The target was the Pcc1-like subunit of the archaeal KEOPS complex, or possibly one domain of it.

Target sequence: MAGALEANSTIELTFRNFETARIVHDSLKPEELLPKGTRVEVKINLRKNNLSLDINAKDTAALRATINSFLRWVAVARDMTKV

Starting nanobody (VHH): QVQLQESGGGLVQAGGSLRLSCAASGGTSSLNVMAWFRQAPGKAREFAAGILLAIGDTDYEDSVKGRFTISRDNAKNTMYLQMNSLKPEDTAVYYCAASRVINVDTWRPPSDYAYWGKGTQVTVSS

Computed backbone of the complex, before any changes:
Amino acid sequence: MAGALEANSTIELTFRNFETARIVHDSLKPEELLPKGTRVEVKINLRKNNLSLDINAKDTAALRATINSFLRWVAVARDMTKV
Amino acid sequence: QVQLQESGGGLVQAGGSLRLSCAASGGTSSLNVMAWFRQAPGKAREFAAGILLAIGDTDYEDSVKGRFTISRDNAKNTMYLQMNSLKPEDTAVYYCAASRVINVDTWRPPSDYAYWGKGTQVTVSS
């Protein structure tokens, strides 16, 4: 990475129960291992019913796109646990 | 310390419009969800509308859908509620609320919100 990730955010999510949080966490974990040189770094932490996303991005556009992508994946994964 | 201040309430005839504002100050960069709740006389405080600050996704209670529009201006740390086609049953104290945590299932429970304004009165005459 170029060492200049200029935008950051912490997104905290709470889930109905631990199992749902764990399933969502496991579905998102591969995205934490992004290739080197990408415009975004993401750290994903699971604690009980909560998932914390620490996102560092090159700029605000990349940050917002990443937040949007993760929130949409969370919605999909959550909906899959209802069936 | 996050502080929320509502403005824009008042008296309006049925069918009229009002625009509420909620100005946020103090550690606001960590806020992820904001919402409007309302409390009519003798009733519980109830969700009216909510917004995800980062991406602008919204949710509305059924009785206000199509009439109320929630929006935000992140540069000014301000959330708005445009209320059109107002009815006497919309009469309530309207509260701005905010949370650092997004409940992935619903944004509606008041217990999920850590920060609250003092409220602004909206009165709709028949």

The site on the target comprised a strand (T10 to T14), helical residues R64, I67, N68, L71, V74 and R78, and loop residues F15, R16 and K82. Numbering is sequential along each chain, and residues below belong to the binder unless marked as the target's.

Initially, CDR3 paired with the target strand through the backbones of I102 and V104, and D105 formed a salt bridge with target R16. In CDR1, N32 rested on target I11, while A54 and I55 of CDR2 met the helical surface. None of these binders was made or assayed; all structures and outcomes were computed.

## I55N, R100K and V101T

Together, I55N, R100K and V101T made predicted binding stronger. I55 had lain against target I67, N68 and L71, whereas N55 hydrogen-bonded to target N68 and, through its own backbone, target R64. T101, similar in shape to valine but bearing a hydroxyl, added a hydrogen bond to target T14. K100, like the arginine, only grazed target E12. The new polar pairings probably helped, although no replacement was isolated. This mutant became the parent sequence.

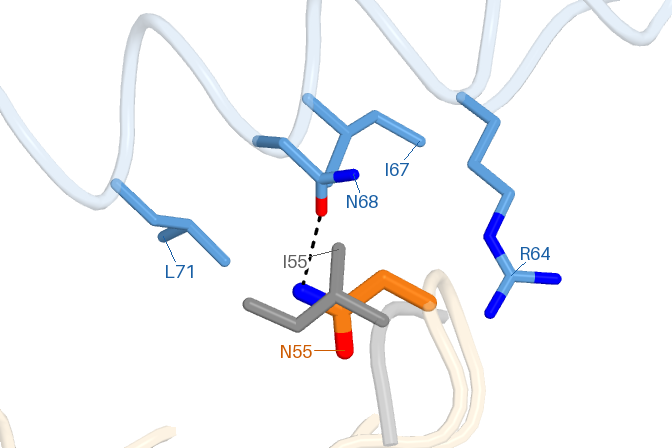
I55N beside target R64, I67, N68 and L71, with the old side chain gray, the new one orange and target residues blue. These views use one predicted model apiece and draw its polar contacts as dashes; some don't hold up in repeat predictions, and the text doesn't count them.

## N32Q

With N32Q, predicted binding improved. N32 had only skimmed target T10, I11 and E12 in the parent sequence. Glutamine, one methylene longer, hydrogen-bonded to the backbone of target T10 and E12 and lay against target I11 and E12, suggesting that reach mattered. T101 also gained a bond to the target E12 backbone. N32Q joined the parent sequence.

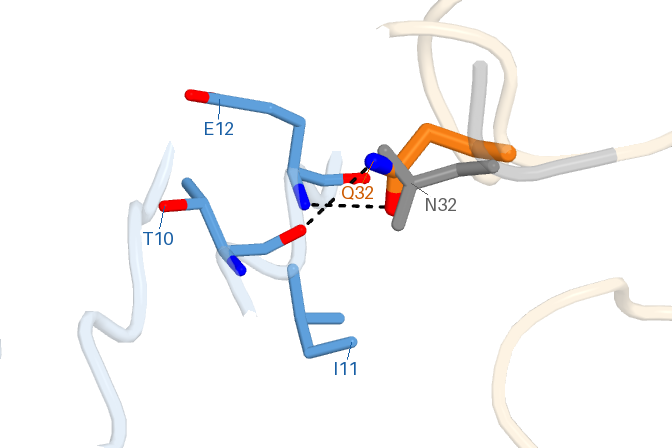
N32Q beside target T10, I11 and E12.

## A54W

The predicted effect of A54W was a large decrease in binding. Alanine had touched only target I67, and tryptophan added target S9 and I11. The wider contact did not explain the loss, though the indole may have been too bulky. A54 was retained.

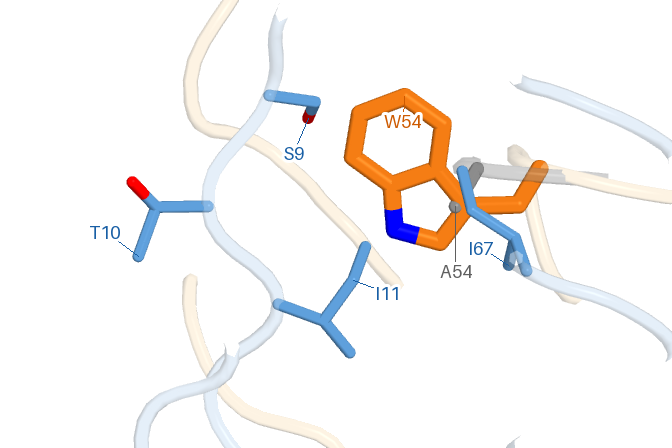
A54W with target S9, T10, I11 and I67.

## N103R

Against N103R, the parent sequence held a large advantage in predicted binding and was kept. N103 had merely brushed target T14. Arginine formed a salt bridge with target E12, but the pose shifted. S29 and S30 gained hydrogen bonds while Q32 lost both of its own, apparently a poor exchange.

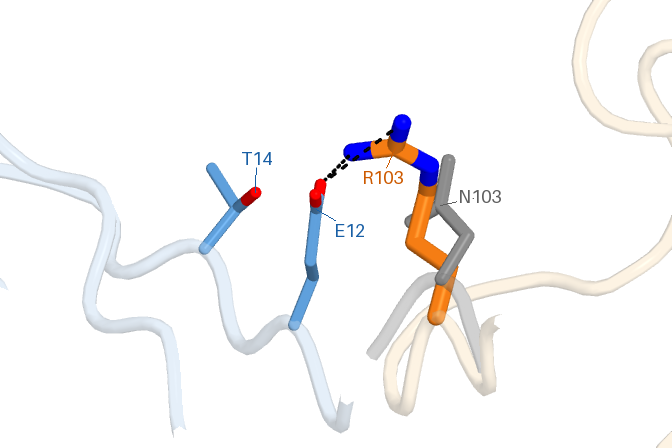
N103R near target E12 and T14, with the old binder laid onto the new pose.

## Q32H

Predicted binding by the Q32H mutant trailed far behind that of the parent sequence. Histidine stayed against target I11 but bonded to target S9 instead of the strand backbone, and T101 lost both of its hydrogen bonds. The rigid ring seemingly could not reproduce the geometry of glutamine, which stayed.

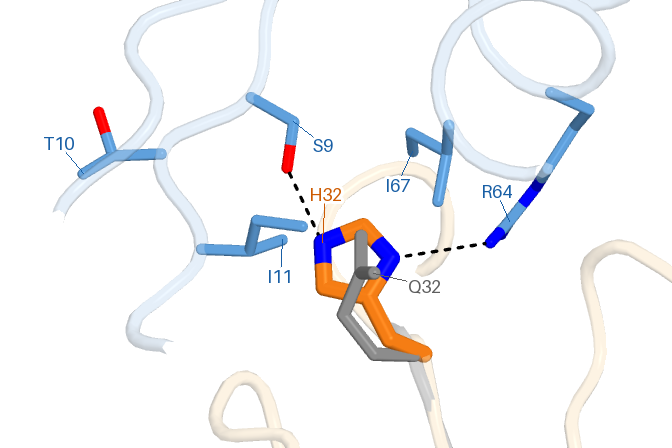
Q32H near target S9, T10 and I11, with the old binder laid onto the new pose.

## D105S

Computed affinity fell sharply for D105S. In the parent sequence, aspartate made only glancing contact with target R16, R78 and K82, and serine still grazed the two arginines. Removing a negative charge near three basic residues probably cost attraction that needs no close contact. Q32 also lost part of its hold on the strand, and the mutant was dropped.

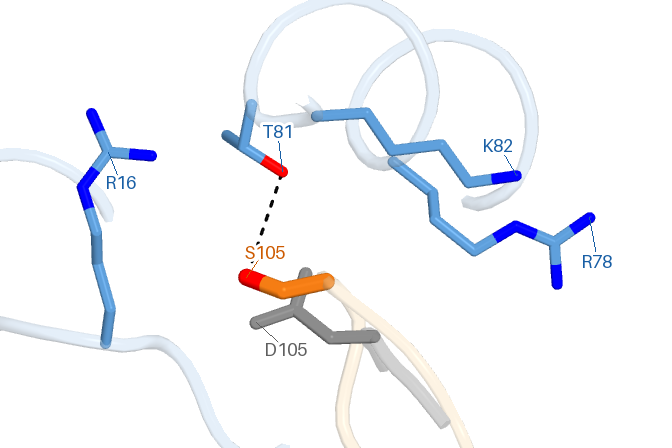
D105S among target R16, R78, T81 and K82.

## N55S, I102R and V104P

Combining N55S, I102R and V104P made predicted binding far weaker. No reliable pose emerged, so the cause could not be assigned. Proline lacks the amide hydrogen used in strand pairing, arginine put a charge where I102 had met target L13, and serine might not reach target N68. None was kept.

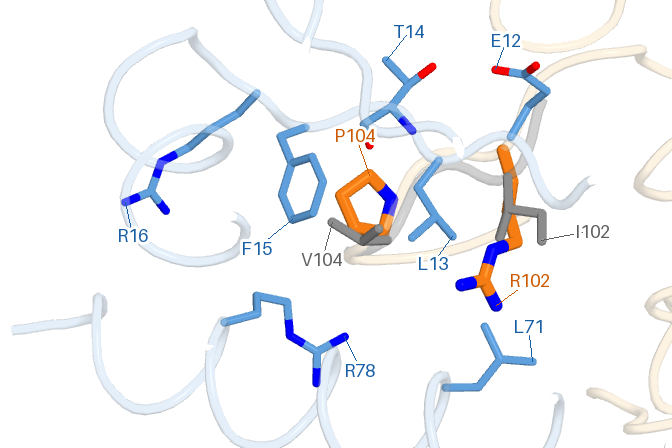
V104P and I102R near target E12 to R16, with the mutant laid onto the earlier pose.

## Q32L

With Q32L, modelled binding weakened greatly. Leucine preserved contact with target I11 and E12, but its side chain could not hydrogen-bond to the strand. Nonpolar contact alone appeared insufficient, and Q32 remained.

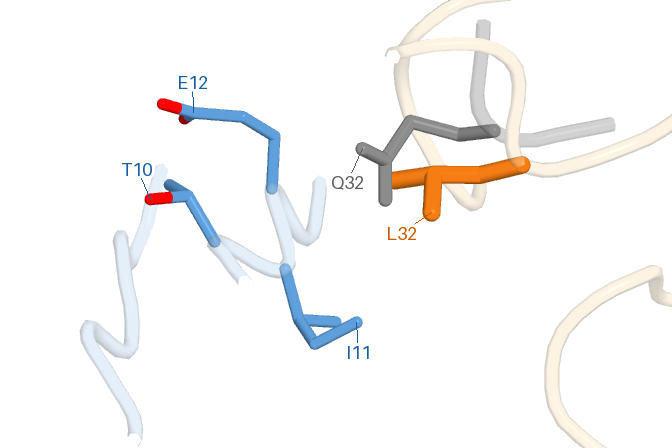
Q32L beside target T10, I11 and E12.

## Q32M

The computed change for Q32M was a decrease in binding. Methionine kept contact with target I11 but lost both bonds to the strand backbone. Its flexible, glutamine-like shape may explain why it cost less than leucine, but it too was set aside.

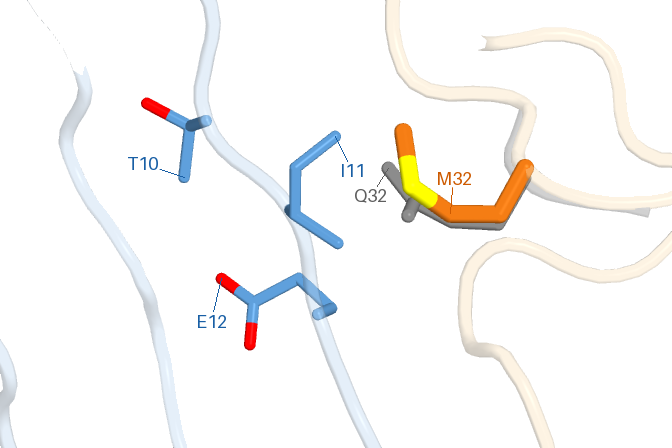
Q32M beside target T10, I11 and E12.

## A54H

A54H tied with the parent sequence in predicted binding. Histidine kept the contact with target I67, added target I11, and hydrogen-bonded to target S9 and the target T10 backbone. These bonds may only have repaid the cost of burying a larger, polar ring. Alanine stayed.

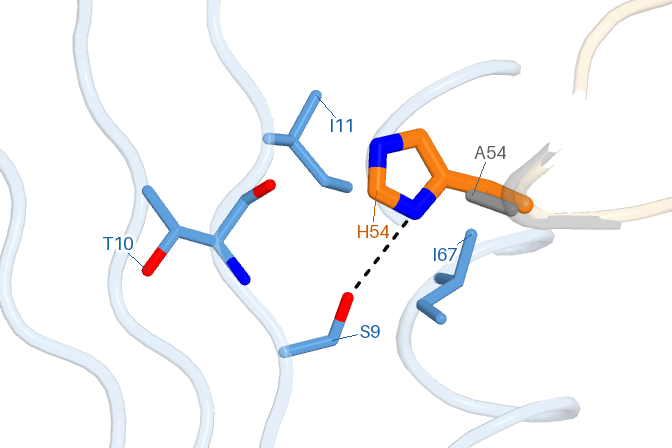
A54H with target S9, T10, I11 and I67.

## I102L

Modelled binding by the I102L mutant fell short of that of the parent sequence. Both residues touched target L13 and paired backbones with target E12 and T14, so the contacts did not explain the difference. Beta-branched isoleucine, which was retained, may better support a strand conformation.

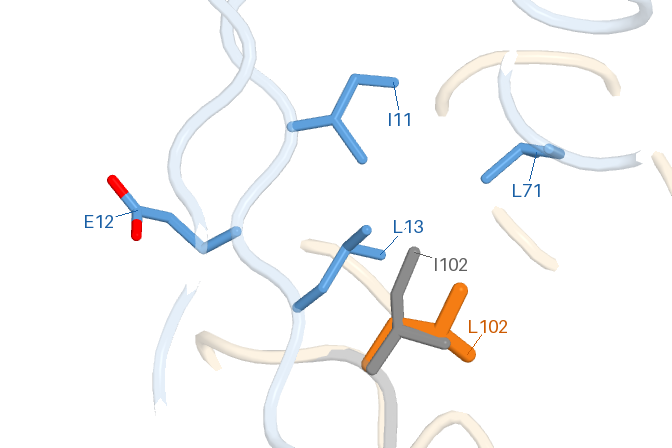
I102L with target I11, E12, L13 and L71.

## V104Q

Predicted affinity dropped steeply for V104Q. Glutamine preserved the backbone bonds to target T14 and R78 and added another hydrogen bond to the latter. However, it placed a polar amide among target L13, F15 and V74, where shedding water probably cost more than that bond returned. Valine was kept.

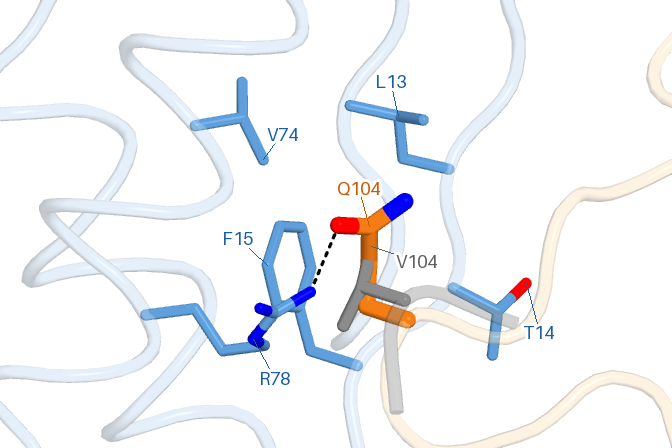
V104Q among target L13, T14, F15, V74 and R78.

## D105G

D105G made computed binding much weaker and was discarded. Of the light contacts with target R16, R78 and K82, only that with R78 survived. As with serine, lost charge was a plausible cause, perhaps compounded by a more flexible loop.

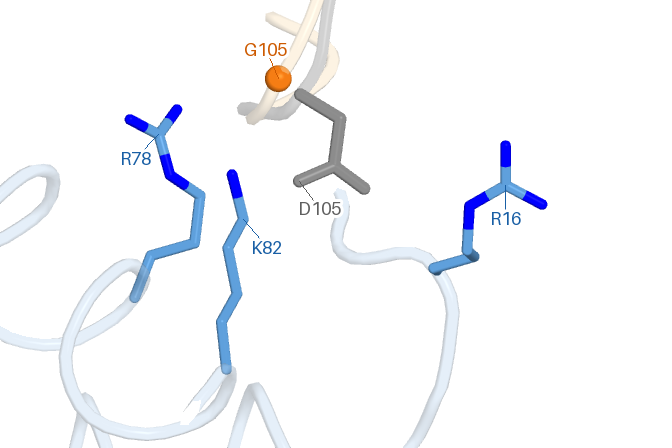
D105G near target R16, R78 and K82.

## D105Q

With D105Q, predicted binding weakened markedly. The binder adopted a different pose, in which glutamine lay against target T14 and bonded to its backbone. A neutral amide apparently could not substitute for the carboxylate near the basic patch, and D105 stayed.

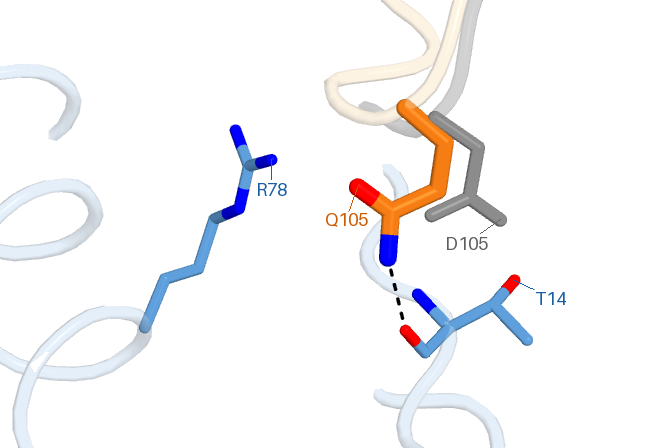
D105Q near target T14 and R78, with the old binder laid onto the new pose.

## Q32A

The modelled result of Q32A was a large decrease in binding. Alanine made no stable contact, presumably being too short to reach the strand, and T101 lost its bond to the target E12 backbone. The parent sequence was unchanged.

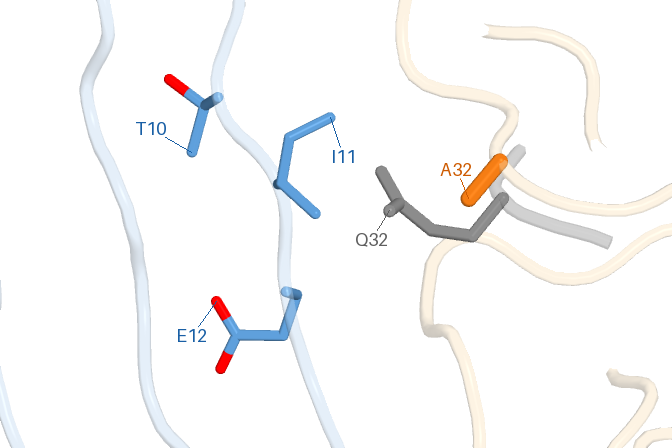
Q32A beside target T10, I11 and E12.

## Q32Y, V104I and D105W

Compared with the mutant carrying Q32Y, V104I and D105W, the parent sequence was far ahead in predicted binding and was retained. The mutant could not be placed reliably on the target. It lacked the Q32 amide and the D105 charge and was bulkier at all three positions, but these effects could not be separated.

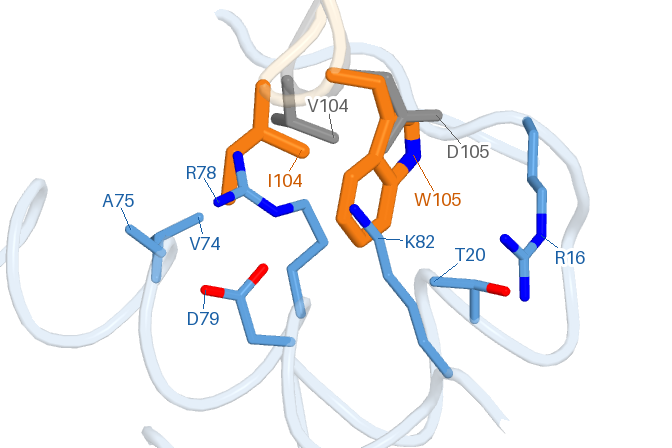
V104I and D105W near target R16, V74, R78 and K82, with the mutant laid onto the earlier pose.

## A54Y

Computed binding by the A54Y mutant lagged far behind that of the parent sequence. Tyrosine touched target I11 as well as I67, but formed none of the hydrogen bonds seen with histidine. As with tryptophan, bulk without polar compensation may have been the problem. A54 remained.

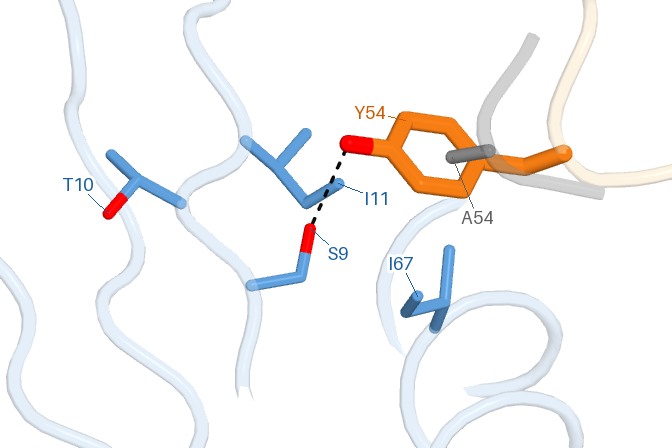
A54Y with target S9, T10, I11 and I67.

## Q32R

Expected affinity was much lower for Q32R, which was not adopted. Arginine bonded to target S9 and the target T10 backbone but lost the bond to target E12, and T101 lost both of its hydrogen bonds. The longer side chain seemed to disturb the network along the strand.

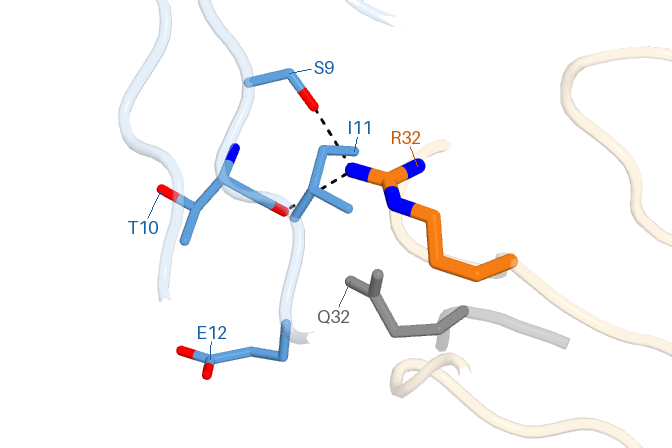
Q32R beside target S9, T10, I11 and E12.

## Q32R, I102M and D105Q

Together, Q32R, I102M and D105Q made predicted binding far weaker, and no dependable pose was found. Q32R and D105Q had each been strongly unfavorable alone, so the contribution of methionine, where I102 had met target L13, remained unknown. The mutant was discarded.

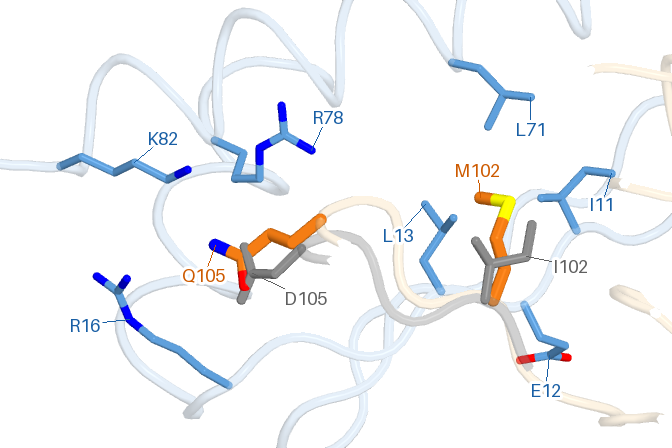
I102M and D105Q near target E12, L13, R16 and R78, with the mutant laid onto the earlier pose.

## Final design and target preferences

The best design carried I55N, R100K, V101T and N32Q. Its interface was modelled with confidence, and its predicted binding was far better than that of the starting nanobody.

Final sequence: QVQLQESGGGLVQAGGSLRLSCAASGGTSSLQVMAWFRQAPGKAREFAAGILLANGDTDYEDSVKGRFTISRDNAKNTMYLQMNSLKPEDTAVYYCAASKTINVDTWRPPSDYAYWGKGTQVTVSS

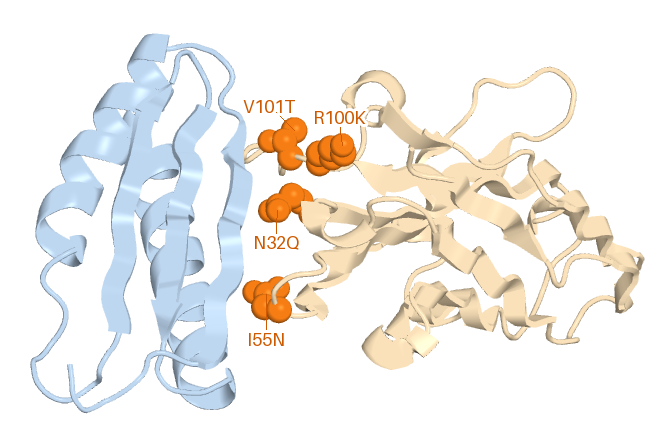
The final complex, with the target pale blue, the binder pale orange and side chains that differ from the start as orange spheres.

The predictions favored a binder that satisfied the exposed backbone of the target strand. I102 and V104 supplied the main-chain pairing, with isoleucine preferred over leucine at 102 and nonpolar valine over glutamine at 104. Glutamine at 32 was the only residue tried there that was seen to bond to both target T10 and E12. Small polar residues at 55 and 101 bonded to target N68 and T14, respectively, although their benefit was seen only jointly and alongside R100K.

The predictions also favored aspartate at 105, near the basic patch, and alanine at 54, where histidine was tolerated. They disfavored tryptophan or tyrosine at 54, arginine at 103, neutral residues at 105 and every tested departure from Q32, even when the replacement made new contacts.